Student: Which surface of the target does the binder cover?

Tutor: Mainly the strands and a connecting loop of the double-stranded RNA-binding domain of ribonuclease 3 from Xanthomonas axonopodis pv. citri. The binder is a nanobody. Every structure and binding outcome here is computed, not measured.

Student: I am numbering sequentially along each chain. The target is DPKTRLQEWLQARQLPLPTYALISESGDEHAKQFHVACILEQPVARAEGQGTSRRLAEQQAATLVIAQLDS

The starting binder is QVQLQESGGGLVQPGGSLRLSCAASGSVSSIRAMGWYRQPPGKQREWVATISRRGGTLYADSVKGRFAISRDNAKNTVYLQMNDLKPEDTAVYYCNAVEPGRASWGQGTQVTVSS

Predicted structure:
């Protein structure tokens, strides 16, 4: 789970946890799309994800943030 | 609840500059980041720039080097300095504030870059 992986990476470094926020929600009730941001304060990083649920959108956003981090 | 009030939009010639402002009020202590999105005519809203609570800044590639986001913590206000403006920058610009779980939005301010 990318959200858990990101949280563990930050906690191991004693850094602030990510903030997830719903940026927009679109589509009809049968075709909902959720657009979510994942924001890190340190190191500063940001990505957005989309999905048919908030959880799926958050997972995508977290995955994209992880891709930006050096290990 | 956070309220956002935007200002500074207008008509400008290519190569010109504008500075947008966004004042936050209400429950501002929960804000983790503020930023700007824009919606060009006939297109979806797109991210422009973000400033985190700790002051880190990020920019979309299309504006990097031309736009600068900054913050005045005493006024709970975020600014977007837009330089070397191009017709492609024409859009409604929205201020946004991010809290855990949600984002708050301003009403938008029109920026038009036209000769």

How do the binder substitutions Leu58→Pro, Arg102→Lys and Ala103→Gly together change affinity?

Tutor: They probably lower it, and no reliable pose emerges. Leu58 originally rests against the target's Val44, Ala45 and Arg46, while the other two make glancing contacts. No single substitution can be blamed.

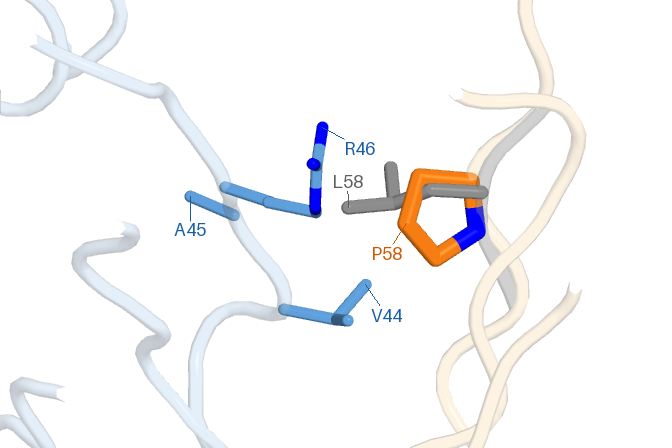
Leu58→Pro overlaid on the earlier pose, with the old side chain gray, the new orange, and target Val44, Ala45 and Arg46 blue. These views use one predicted model apiece and draw its polar contacts as dashes; the text goes by what most predictions agree on, which may be fewer bonds.

Student: Describe how the Thr57→Trp design binds compared with the running best.

Tutor: More tightly, by prediction, so it becomes the running best. Either side chain only grazes the target's Val44. The binder's Arg54 gains packing against target Pro16, so the benefit may be indirect.

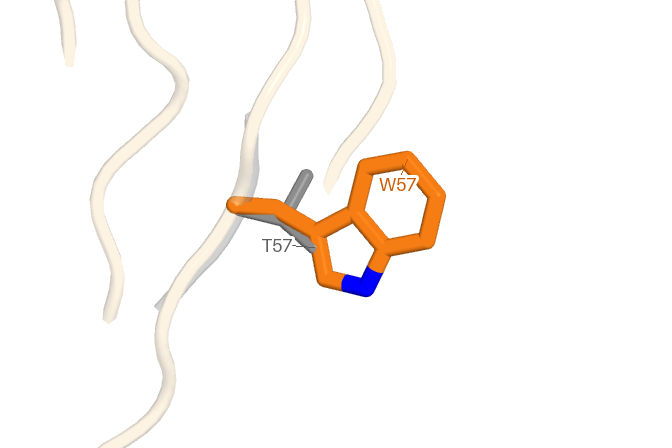
Thr57→Trp, with no target residue close enough to draw.

Student: What do Arg32→Asp and Asn96→Trp do to recognition?

Tutor: Predicted recognition suffers badly, with no dependable pose. Arg32 lies against target Thr19, and Asn96 skims target Ile23. Either charge reversal or added bulk could be responsible.

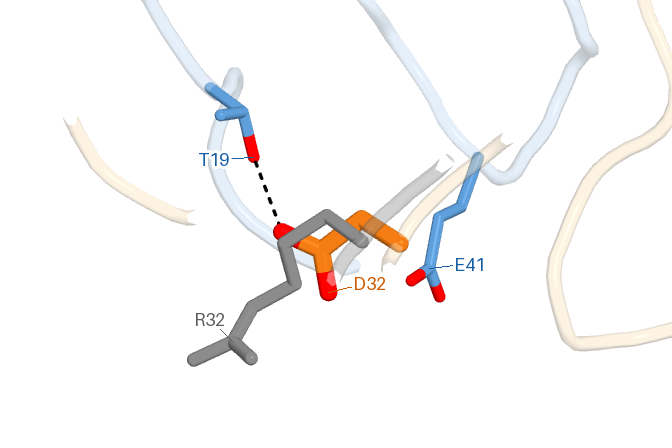
Arg32→Asp with target Thr19 and Glu41.

Student: Would Ala103→Gly alone hurt the binder's grip?

Tutor: Yes, severely, in the model, and the binder cannot be placed confidently. Ala103, in CDR3, lightly touches target Ala21, Leu22 and Ile23. Glycine removes its methyl group and may make the loop too flexible.

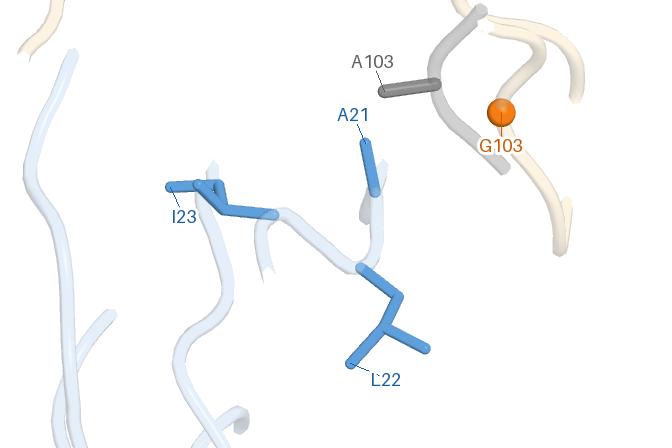
Ala103→Gly with target Ala21, Leu22 and Ile23.

Student: Is the design with Ser52→Arg, Arg54→Lys and Leu58→Phe a better binder?

Tutor: No, it is predicted to be far poorer, without a convincing pose. The substitutions disturb the binder's Arg54 salt bridge to target Glu41 and enlarge two residues near target Val44. Their effects cannot be separated.

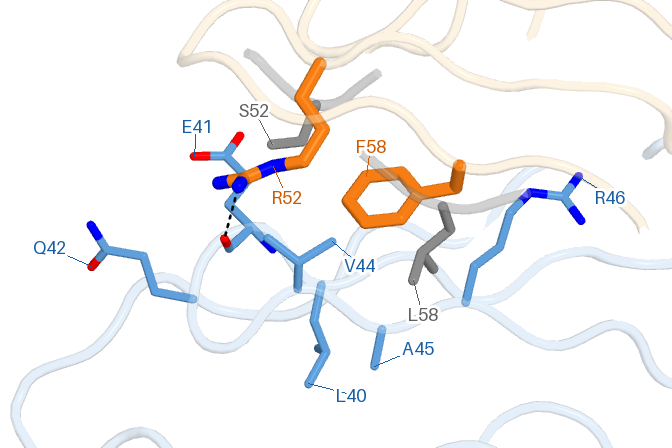
Ser52→Arg and Leu58→Phe with target Glu41, Val44 and Arg46.

Student: How do Ser52→Gln, Trp57→Val and Arg102→Lys change affinity?

Tutor: They probably raise it, and all three carry forward. Serine only brushes the target, whereas Gln52 packs against target Ile39 and hydrogen-bonds to the backbone of Leu40 and Ala45. Positions 57 and 102 stay peripheral, and the binder's Ala33 and Arg54 lose packing. Glutamine's reach plausibly helps, but it is not isolated.

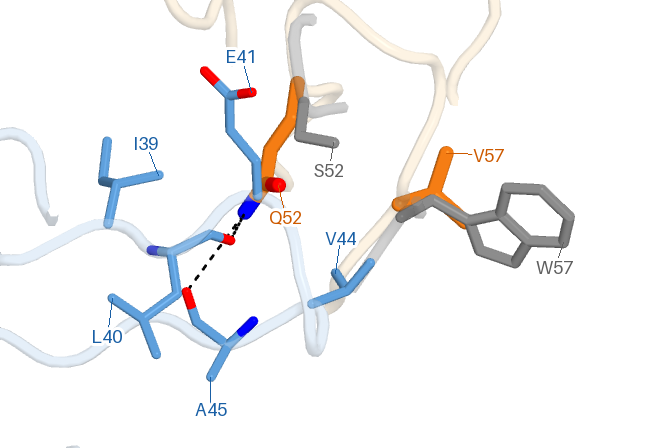
Ser52→Gln and Trp57→Val with target Ile39, Leu40, Val44 and Ala45.

Student: Describe the binding of the Ala103→Ile design.

Tutor: It is expected to be much weaker. In the running best, Ala103 packs against target Ile23 and forms a backbone hydrogen bond with Leu22. Isoleucine touches more of that strand but loses the bond, and the binder's Thr50 lets go of target Arg46. The bulk seems to displace the binder.

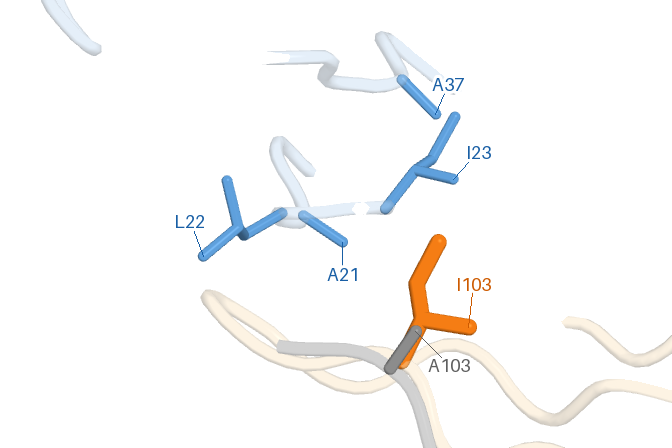
Ala103→Ile with target Ala21, Leu22, Ile23 and Ala37.

Student: Help me understand the effect of Glu99→Val on recognition.

Tutor: Predicted recognition falls sharply. Both residues merely skim the target around Thr19 and Ala21, so contacts do not explain it. Perhaps glutamate supports the shape of CDR3.

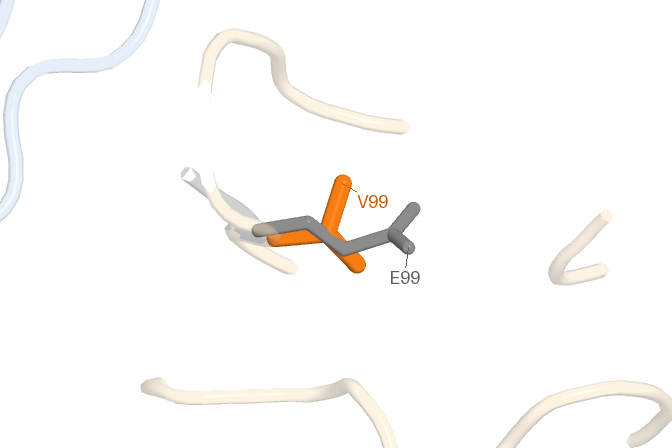
Glu99→Val, with no target residue near enough to show.

Student: Would Ala103→Phe weaken the grip?

Tutor: Yes, greatly, according to the prediction. Phenylalanine keeps the bond to target Leu22 and reaches target Ala37, but the binder's Tyr37 and Val98 lose packing, and its Thr50 loses a hydrogen bond. With glycine and isoleucine also faring badly, this spot seems sized for alanine.

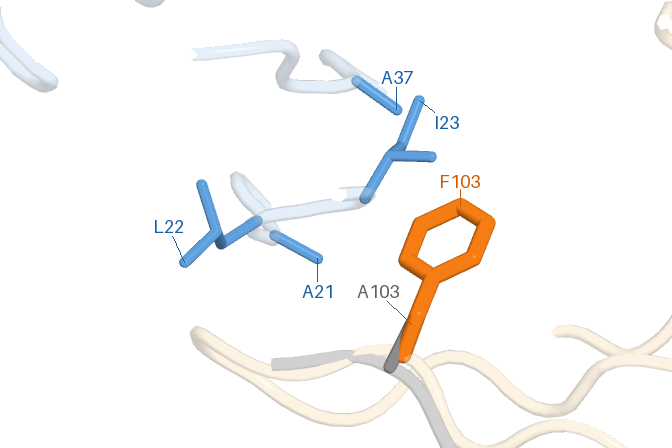
Ala103→Phe with target Ala21, Leu22, Ile23 and Ala37.

Student: Is the Pro100→Phe design better than the running best?

Tutor: No, it is modelled as far poorer, with no trustworthy pose. Pro100 only grazes target Thr19 and Tyr20, so its value may lie in stiffening CDR3.

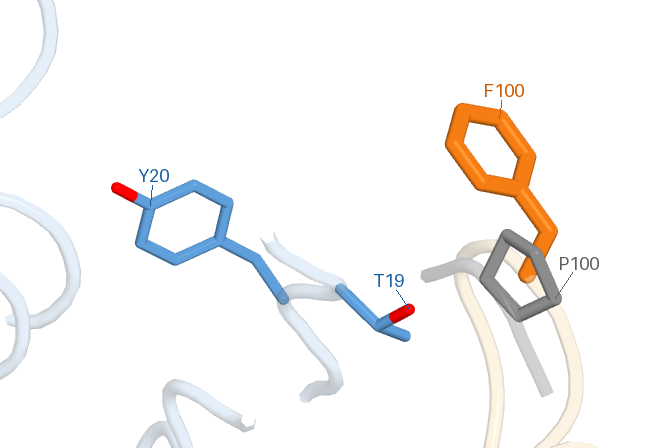
Pro100→Phe on the earlier pose, with target Thr19 and Tyr20.

Student: How do Leu58→Glu and Gly101→Leu affect affinity?

Tutor: They probably lower it steeply, leaving the pose uncertain. One puts charge where leucine packs against target Val44. The other adds bulk where the binder's backbone hydrogen-bonds to target Tyr20, Leu22 and Arg54. Either could be costly.

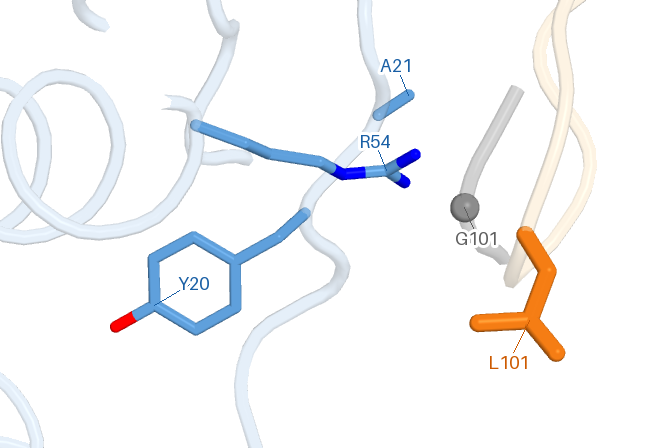
Gly101→Leu on the earlier pose, with target Tyr20, Ala21 and Arg54.

Student: Describe how the design with Val57→Thr and Gly101→Pro binds.

Tutor: More tightly, by prediction, making it the running best. Position 57 stays marginal. Proline has no backbone NH and loses the bond to target Tyr20, but keeps those to target Leu22 and Arg54. The binder's Arg32 now hydrogen-bonds to target Thr19. A stiffer loop may help, though two residues change together.

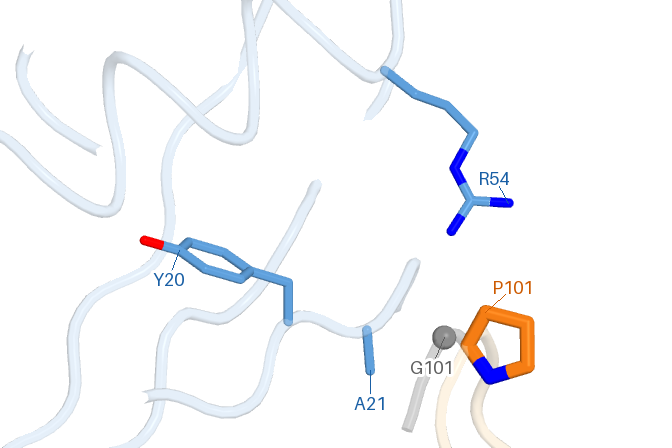
Gly101→Pro with target Tyr20, Ala21 and Arg54.

Student: What does the binder's Arg54→Thr do to recognition?

Tutor: Predicted recognition is essentially the same, so the running best stands. Threonine lies against target Glu41 as arginine does, suggesting that positive charge is dispensable here.

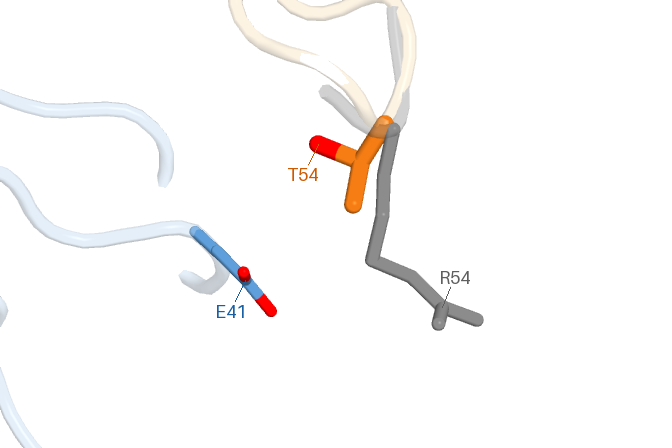
Binder Arg54→Thr with target Glu41.

Student: Would Arg32→Thr with Ala103→Gly hurt the grip?

Tutor: Yes, heavily, in the model, and no credible pose remains. Arg32's hydrogen bond to target Thr19 is at stake, but glycine at 103 is damaging alone in an earlier design, so this says little about threonine.

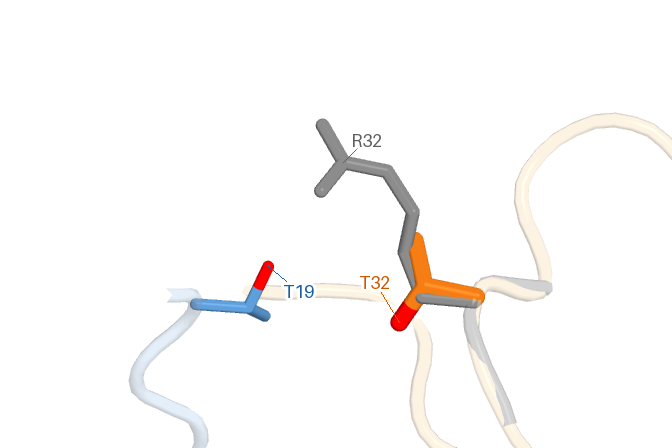
Arg32→Thr on the earlier pose, with target Thr19.

Student: Is the design with Arg32→Lys and Arg54→Ser a better binder?

Tutor: No, they are predicted to be on par, and neither substitution is kept. Lys32 gives up the bond to target Thr19, while Ser54 hydrogen-bonds to target Glu41 instead of packing there. Neither arginine appears essential.

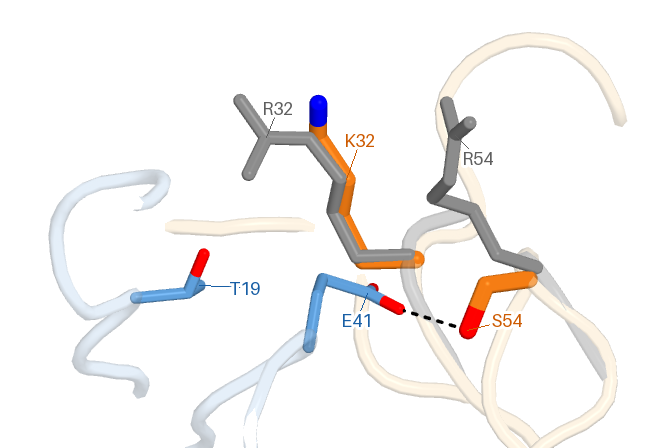
Binder Arg54→Ser and Arg32→Lys with target Thr19 and Glu41.

Student: How do Val98→Gln and Pro101→Gln change affinity?

Tutor: They probably lower it greatly, with no reliable placement. A polar group replaces valine against the target's hydrophobic Ile39, and the loop loses proline's restraint beside target Leu22. Both are plausible causes.

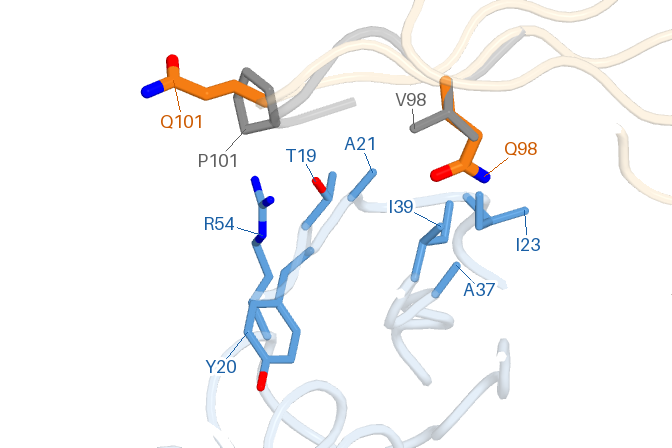
Val98→Gln and Pro101→Gln on the earlier pose, with target Tyr20, Ile39 and Arg54.

Student: Describe the binding with Thr57→Lys and Leu58→Ile.

Tutor: It is expected to match the running best, which stays. Isoleucine covers target Val44, Ala45 and Arg46 as leucine does, consistent with their similar size and hydrophobicity. Lys57 hardly reaches the target.

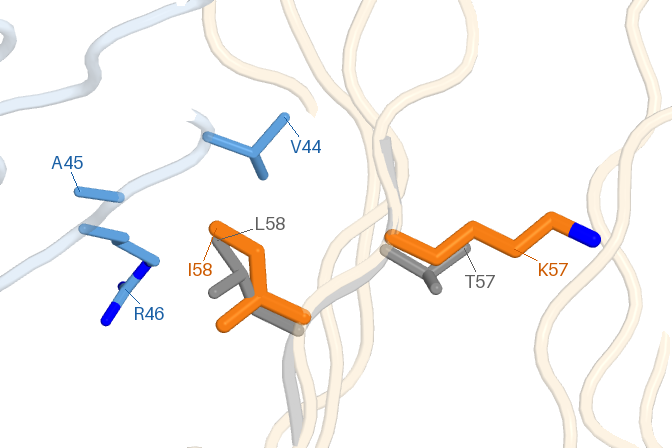
Leu58→Ile and Thr57→Lys with target Val44, Ala45 and Arg46.

Student: What is the effect of Thr57→Val on recognition?

Tutor: Essentially none is predicted, so threonine stays. Both only brush target Val44. This reversal suggests that Pro101 supplies the gain in the earlier paired substitution.

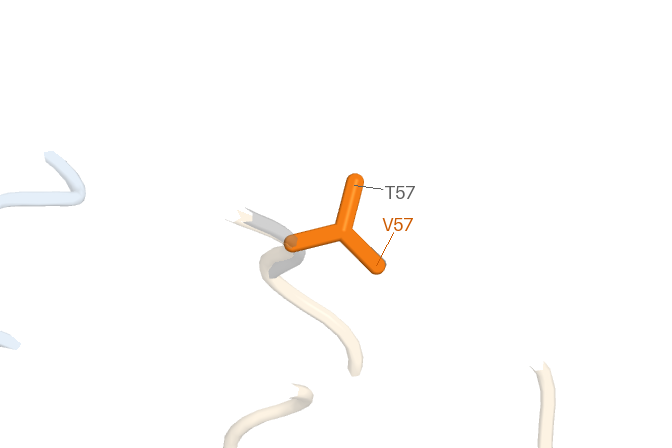
Thr57→Val, with no target residue within drawing range.

Student: Would Thr50→Ser hurt the grip?

Tutor: No, it is predicted to improve it, and serine is kept. It loses threonine's packing against target Arg46 but preserves the hydrogen bond. The binder's Arg53 and Arg54 gain backbone hydrogen bonds to target Glu41, so removing a methyl group may let CDR2 settle closer.

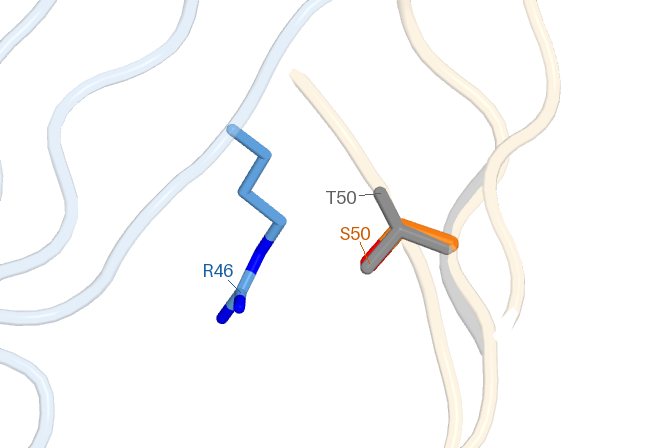
Thr50→Ser with target Arg46.

Student: Which design is best overall?

Tutor: That one, carrying Thr50→Ser, Ser52→Gln, Gly101→Pro and Arg102→Lys. It has a confidently modelled interface and far better predicted binding than the start. Its sequence is QVQLQESGGGLVQPGGSLRLSCAASGSVSSIRAMGWYRQPPGKQREWVASIQRRGGTLYADSVKGRFAISRDNAKNTVYLQMNDLKPEDTAVYYCNAVEPPKASWGQGTQVTVSS

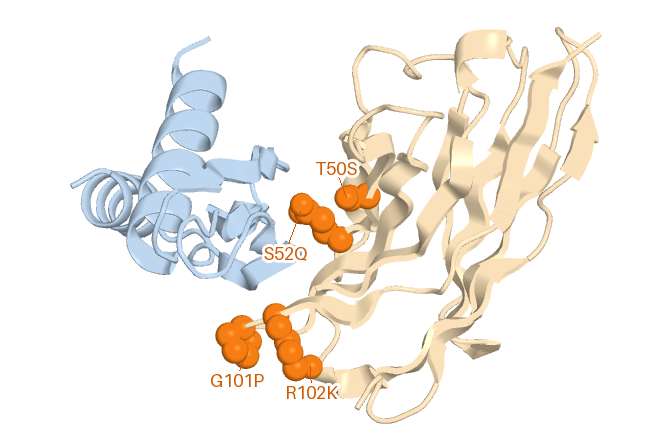
The final complex, target pale blue and binder pale orange, with side chains differing from the start as orange spheres.

Student: What does this target want from a binder?

Tutor: The predictions favor a compact, probably rigid CDR3 whose backbone bonds to target Leu22 and Arg54. On the binder, that means proline at 100 and 101, alanine at 103, and retaining Glu99, with hydrophobic Val98 against target Ile39.

In CDR2, they favor a small hydroxyl at 50 for target Arg46, leucine or isoleucine at 58, and probably glutamine at 52 to reach the backbone of target Leu40. The binder's framework residues Tyr37, Trp47 and Trp105, never varied, add aromatic contacts across target Ile23, Arg46 and Glu48. Binder positions 54 and 57 tolerate several side chains.

The predictions argue against glycine or bulky residues at 103, phenylalanine at 100 and valine at 99. A larger side chain that touches more of this target can cost contacts elsewhere.